# An antibody Fv against a Paraglaciecola transcriptional antiterminator

The binder covered a patch of β-strands and adjoining loops on a transcriptional antiterminator from Paraglaciecola, where aliphatic side chains and threonines lay beside several charged residues. All structures and outcomes here were computed rather than measured.

Target sequence: MKCAEQDYIEIACLYKLRVELLTKNDSRIEGVARDTKYNAHKQECIVIETIERLESVPLDTIIAMRALETNPHFTLLTFSS

Starting Fv: VH: QVQLVQSGAEVKKPGASVKVSCKASGYTFTDHFMHWVRQAPGQGLEWIGKIDPEDGETHFNQKFEDRATLTVDRSTSTVYMELSSLRSEDTAVYYCAKAENLAMDYWGQGTTVTVSS VL: DIQMTQSPSSLSASVGDRVTITCRTSGNVYGYLAWYQQKPGKAPKLLIYNADNLEDAVPSRFSGSGSGTDYTLTISSLQPEDFATYYCQHAYNSPQTFGGGTKVEIK

Structure prediction before any mutation:
Amino acid sequence: MKCAEQDYIEIACLYKLRVELLTKNDSRIEGVARDTKYNAHKQECIVIETIERLESVPLDTIIAMRALETNPHFTLLTFSS
Amino acid sequence: QVQLVQSGAEVKKPGASVKVSCKASGYTFTDHFMHWVRQAPGQGLEWIGKIDPEDGETHFNQKFEDRATLTVDRSTSTVYMELSSLRSEDTAVYYCAKAENLAMDYWGQGTTVTVSS
Amino acid sequence: DIQMTQSPSSLSASVGDRVTITCRTSGNVYGYLAWYQQKPGKAPKLLIYNADNLEDAVPSRFSGSGSGTDYTLTISSLQPEDFATYYCQHAYNSPQTFGGGTKVEIK
Repeated sequence: MKCAEQDYIEIACLYKLRVELLTKNDSRIEGVARDTKYNAHKQECIVIETIERLESVPLDTIIAMRALETNPHFTLLTFSS
Repeated sequence: QVQLVQSGAEVKKPGASVKVSCKASGYTFTDHFMHWVRQAPGQGLEWIGKIDPEDGETHFNQKFEDRATLTVDRSTSTVYMELSSLRSEDTAVYYCAKAENLAMDYWGQGTTVTVSS
Repeated sequence: DIQMTQSPSSLSASVGDRVTITCRTSGNVYGYLAWYQQKPGKAPKLLIYNADNLEDAVPSRFSGSGSGTDYTLTISSLQPEDFATYYCQHAYNSPQTFGGGTKVEIK
């Protein structure tokens, strides 16, 4: 993940933006960006608060992030691996 | 310099199968989906499917799901598309294309497949 | 499946004209939309991704806009090398379908 892409992950968490993540397996995860943390396999993850639970999503599996609310930083971002 | 080099033209009879190869270079092969798209003579572009070269996971247009197979050989950075039970309407140019930003930023030169009796 | 309808299917224009091509989708694609140029006998070439992002090395006379179900490719001042067929394509879900194409011809 490039430095600029990492900055947008951090912005989403800082402002607790509602986002939709698209992962490599065409799965979608929707919720509020909360924080970043490392999992037990030392992968950096974004923590998403969904309706039911907190989900940790490894950053290297994310191929797109879409803002679900208007903000000055982004609307739709795609990530290079 | 990203490059996708496809195998040569094929002539097939109805009911046969064809296997087209796409050899990638100039980028990290396993970091990007590979798409397959076809174009019949005088027609538009038709999406066949995509494969993740890292784990071999595939996603297909339902139209092709029962006849198309996508595979990878990571050691040669090559993707293969096989289409079985060929019909005359499968006559087309078949393209592989590298994903970037959920779009197809580099394309192979195309492989003409002709299906005739 | 999301259907992609391009308008017009063809148009004739002169060098220097402003050209507008539209792509209407049967369901919201949320900006997951790309535009391609194809010349006869050649593979398509990516112009625009994510609805309005210009691909590297693509001339700035090309631009994309739109949201929801309505998207537009604009060529601000048509050049001789821009006579081609243009396709939209969504990347929201599978199948990642293409529009029917718009042929831009010399008047």

Numbering is sequential along each chain. Binder residues carry VH or VL, and unprefixed residues belong to the target.

At the start, CDR-H2 formed salt bridges from VH K50 to D26 and from VH E54 to K24, while VH L102 of CDR-H3 rested on L22, I63 and T78. The light chain covered R28, A64, R66 and L76, largely with tyrosines. Each step was compared with the template, the best design up to that point.

## The light-chain loops and the L76 surface

With VL G31T and VL N50Q adopted, the target was predicted to be held far more weakly. VL G31 had only grazed L76, whereas VL N50 had lain against it and hydrogen-bonded to T78. The longer glutamine may have spoiled that bond, but the variant could not be placed reliably, and either substitution could have been responsible.

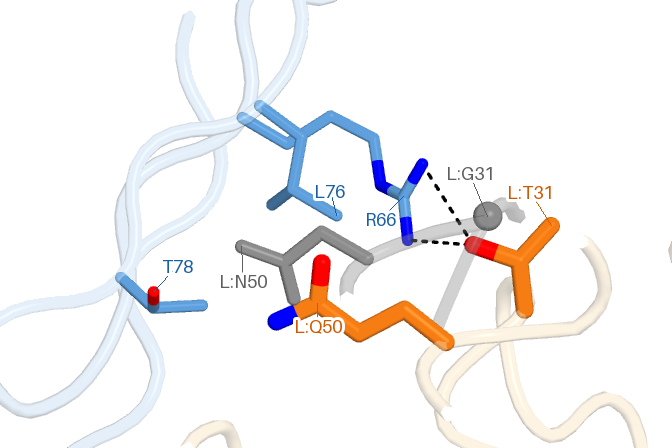
VL N50Q and VL G31T are shown near R66, L76 and T78, with old side chains gray, new ones orange and target residues blue. These views use one predicted model apiece and draw its polar contacts as dashes; the text counts only contacts that most of the models share.

What VL Y92F produced was much weaker predicted binding. This CDR-L3 tyrosine had leaned on R28 and shared a backbone hydrogen bond with it, while the variant found no convincing pose. Phenylalanine lacks only the hydroxyl, so those contacts did not readily explain the loss.

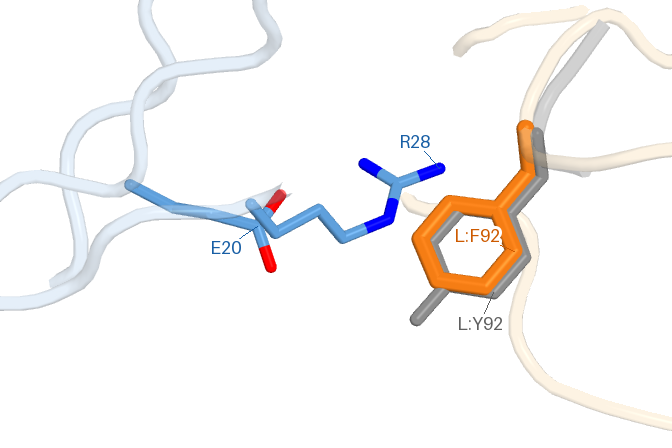
VL Y92F is laid onto the template's pose beside E20 and R28.

Modelled binding after VH E100D and VL G31L was better than the template's, and both were carried forward. The glutamate in CDR-H3 had scarcely touched S80, but the shorter aspartate hydrogen-bonded to it. In CDR-L1, leucine supplied the nonpolar bulk that glycine lacked and settled against T75 and L76. VH D31 lost its contact with S81. Either substitution, or both, could have brought the gain.

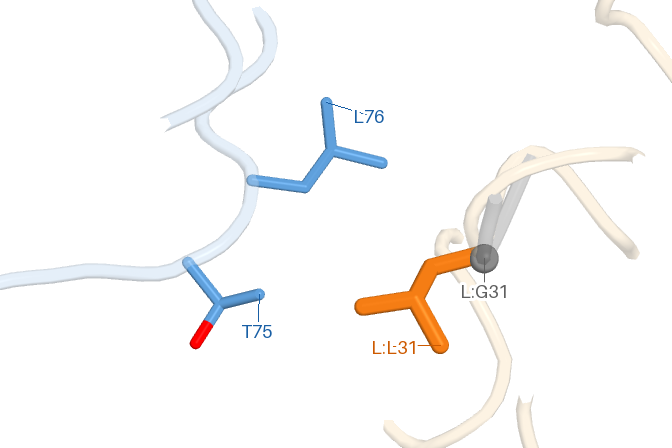
VL G31L is shown with T75 and L76.

## The charged patch and CDR-H3

In predicted binding, VH K50H with VL Y92R was a large setback. The original residues had engaged D26 and R28 respectively, and no dependable pose remained. Histidine, being mostly neutral, would probably give up the salt bridge, and arginine would bring positive charge toward R28.

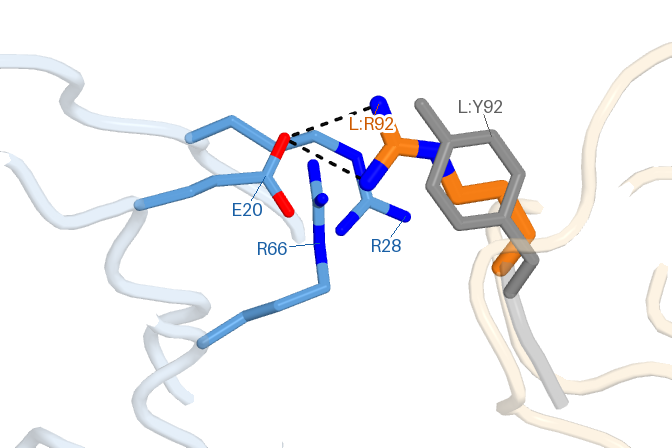
VL Y92R is shown among E20, R28 and R66.

Computed affinity following VH L102Y turned out far lower. The leucine had fitted against L22, I63 and T78, whereas the tyrosine variant had no trustworthy placement. I suspect this largely nonpolar spot could not accommodate a longer, rigid ring with a polar tip.

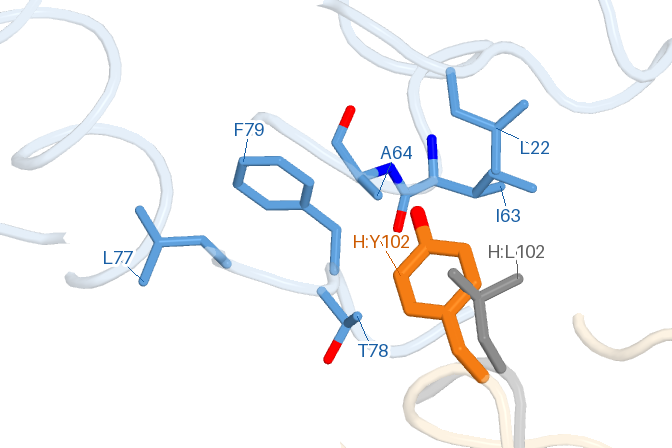
VH L102Y is laid onto the template's pose near L22, I63, A64 and T78.

The complex carrying VL Y92K and VL N93W was modelled as less tight than the template's. Tryptophan lay against R28, which the asparagine had only brushed, but lysine replaced the tyrosine's contacts with a like charge near that same arginine. VL N50 also stopped packing against T78. Repulsion plausibly outweighed anything the tryptophan added.

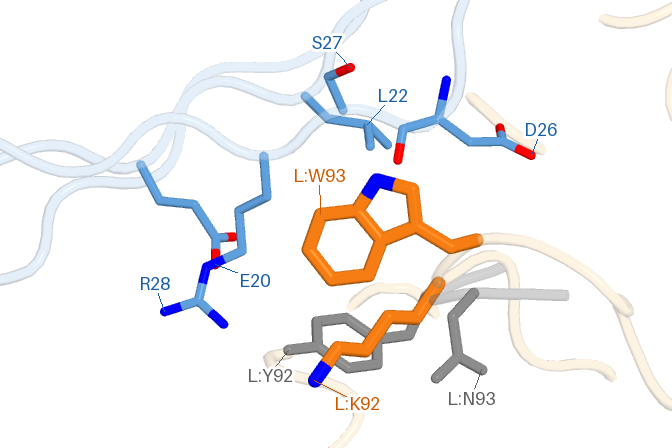
VL Y92K and VL N93W are shown with E20, L22, D26, S27 and R28.

With VH K50S and VL L31F in place, the expected hold on the target was far weaker. The pair replaced the salt-bridge partner of D26 and the leucine covering T75 and L76, leaving no reliable pose. Serine is short and uncharged, so the bridge was an obvious suspect, although phenylalanine might also have crowded its site.

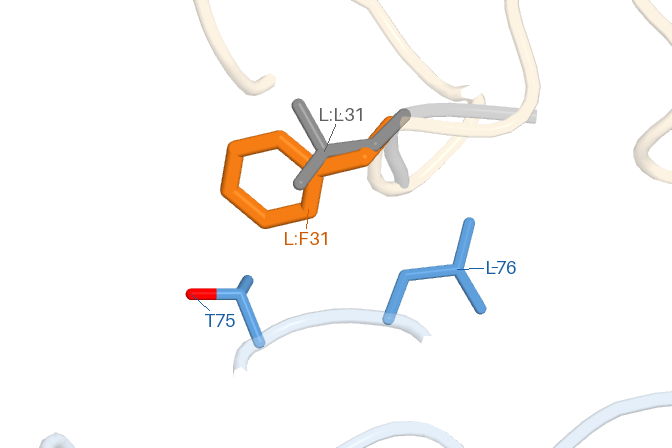
VL L31F is shown beside T75 and L76.

VH N101K produced tighter predicted binding and joined the template. The asparagine had touched and hydrogen-bonded to T78. Lysine kept the packing, made a hydrogen bond to T78 involving backbone, and paired main chain to main chain with F79. In CDR-H1, VH H32 now met S81, and VH F33 formed a main-chain bond with it. No new salt bridge appeared, so the benefit may have come from better seating along the target's C-terminal stretch.

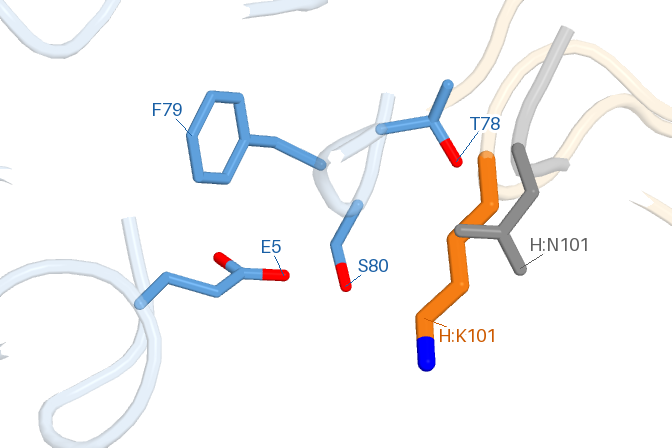
VH N101K is shown with E5, T78, F79 and S80.

Computed binding after VH K50Y and VL Y92F was far worse than the template's. The partners of D26 and R28 were again both altered, and the Fv could not be positioned with confidence. Because VL Y92F had been very damaging alone, this step said little about tyrosine at VH 50.

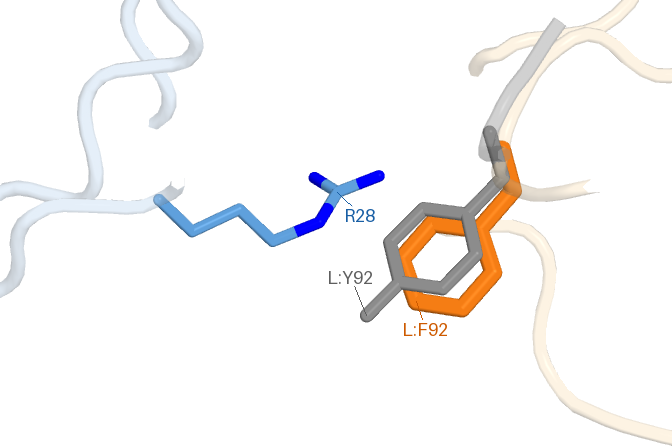
VL Y92F is shown next to R28.

## CDR-L1 and the surface around R66

In terms of modelled binding, VL Y30M was a move backward. Methionine lay against R66 as tyrosine had, and VL Y32 gained contact with T78, but the salt bridge from VH E54 to K24 disappeared. A flat ring may suit arginine's guanidinium group better than a flexible chain does.

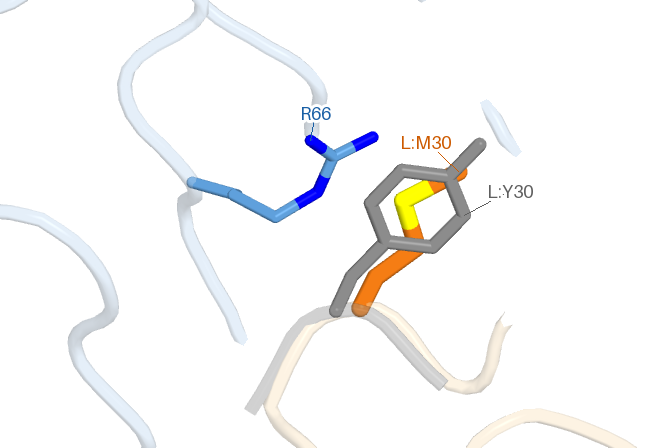
VL Y30M is shown beside R66.

Predicted affinity following VH K101N and VL Y30K came out far lower. There was no credible pose to inspect. The reversion presumably surrendered the backbone pairing with F79, while lysine put a positive charge where tyrosine had met R66.

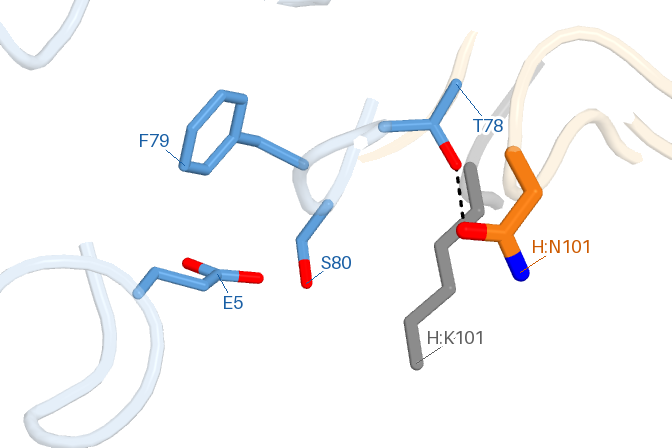
VH K101N is shown near E5, T78, F79 and S80.

The VL L33F variant was predicted to bind about as tightly as the template, which was retained. Neither leucine nor phenylalanine made steady contact with the target, consistent with a position outside the binding surface.

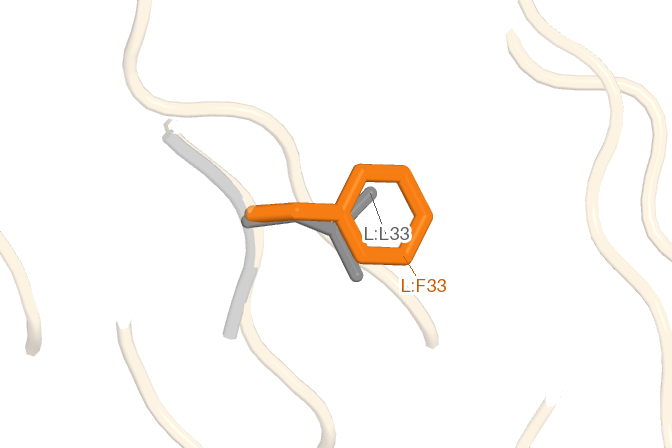
VL L33F is shown with no target residue close enough to draw.

With VL Y30K alone, the target was expected to be held more weakly. Lysine still touched R66 but set like charges close together, and VL L31 lost contact with T75. The drop was smaller than for the earlier pair, suggesting that the VH reversion had added to the damage there.

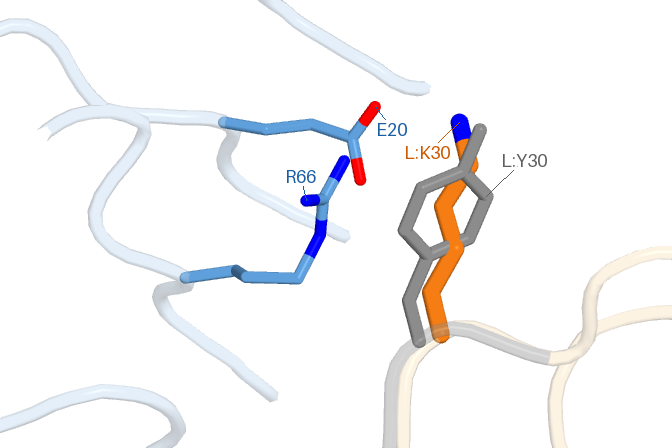
VL Y30K is shown with E20 and R66.

## The K24 loop and the strand face

VH D52Y left predicted binding essentially unaltered and was not kept. The aspartate's salt bridge to K24 gave way to tyrosine packing, and VH E54 lost its bridge too. Meanwhile VH E57 met N25, VH H59 hydrogen-bonded to the K24 backbone, and VH D100 regained a bond to S80 that had lapsed in the template. These changes may have roughly cancelled.

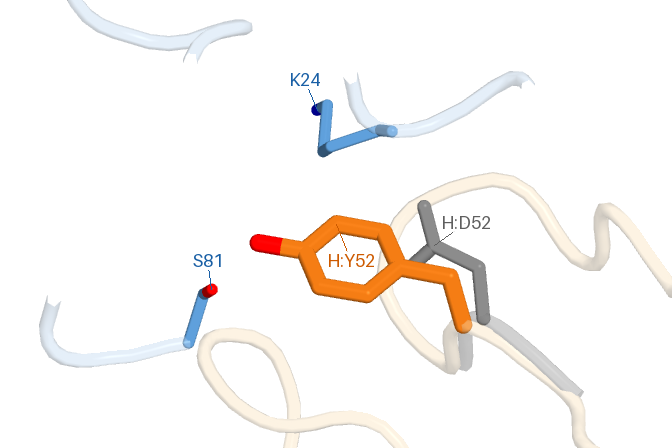
VH D52Y is shown with K24 and S81.

Modelled binding after VL Y32F and VL N53I was better than the template's, and both were kept. Phenylalanine preserved the contacts with A64 and L76 and added T78, perhaps because a ring without a hydroxyl sat more comfortably on this mostly nonpolar surface. VL 53, in CDR-L2, made no steady contact before or after, but an indirect contribution could not be excluded.

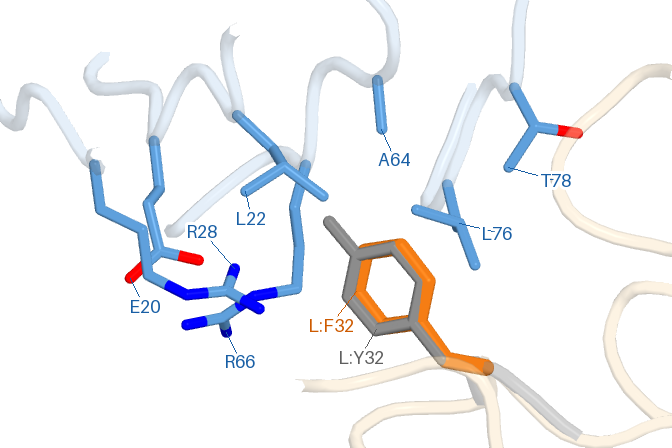
VL Y32F is shown with surrounding residues, including A64, L76 and T78.

## The whole interface

The best design carried VH E100D, VH N101K, VL G31L, VL Y32F and VL N53I. Its interface was modelled with confidence, and its predicted binding was far better than that of the starting Fv.

Final Fv: VH: QVQLVQSGAEVKKPGASVKVSCKASGYTFTDHFMHWVRQAPGQGLEWIGKIDPEDGETHFNQKFEDRATLTVDRSTSTVYMELSSLRSEDTAVYYCAKADKLAMDYWGQGTTVTVSS VL: DIQMTQSPSSLSASVGDRVTITCRTSGNVYLFLAWYQQKPGKAPKLLIYNADILEDAVPSRFSGSGSGTDYTLTISSLQPEDFATYYCQHAYNSPQTFGGGTKVEIK

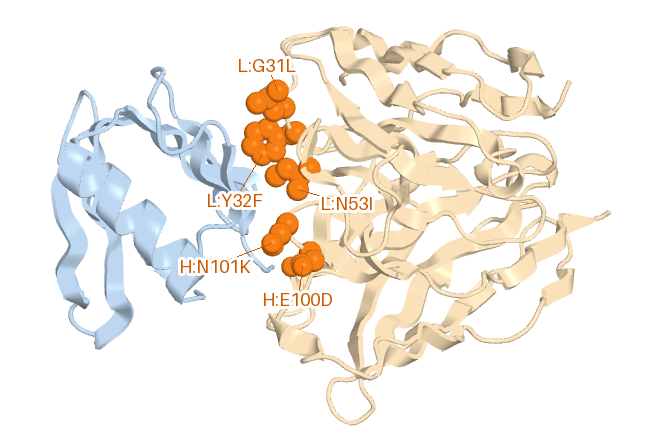
The final complex is shown with the target pale blue, the binder pale orange and side chains that differ from the start as orange spheres.

The predictions favored nonpolar coverage of I63, A64, L76 and T78, with leucine at VH 102, leucine at VL 31 and phenylalanine at VL 32, though the latter two each arrived with another substitution. They also favored lysine at VH 101, the only gain isolated to one substitution, which came with backbone bonds to F79 and S81. Aspartate at VH 100 was less clearly useful, since its S80 bond was absent from the final interface.

Opposite R66 and R28, the models preferred tyrosines at VL 30 and VL 92. They also supported keeping VH K50 against D26 and VL N50 against T78, although neither was varied alone. The changes to avoid, on this computed evidence, were positive charges facing the target's arginines, methionine at VL 30, tyrosine at VH 102 and removal of the hydroxyl from VL Y92.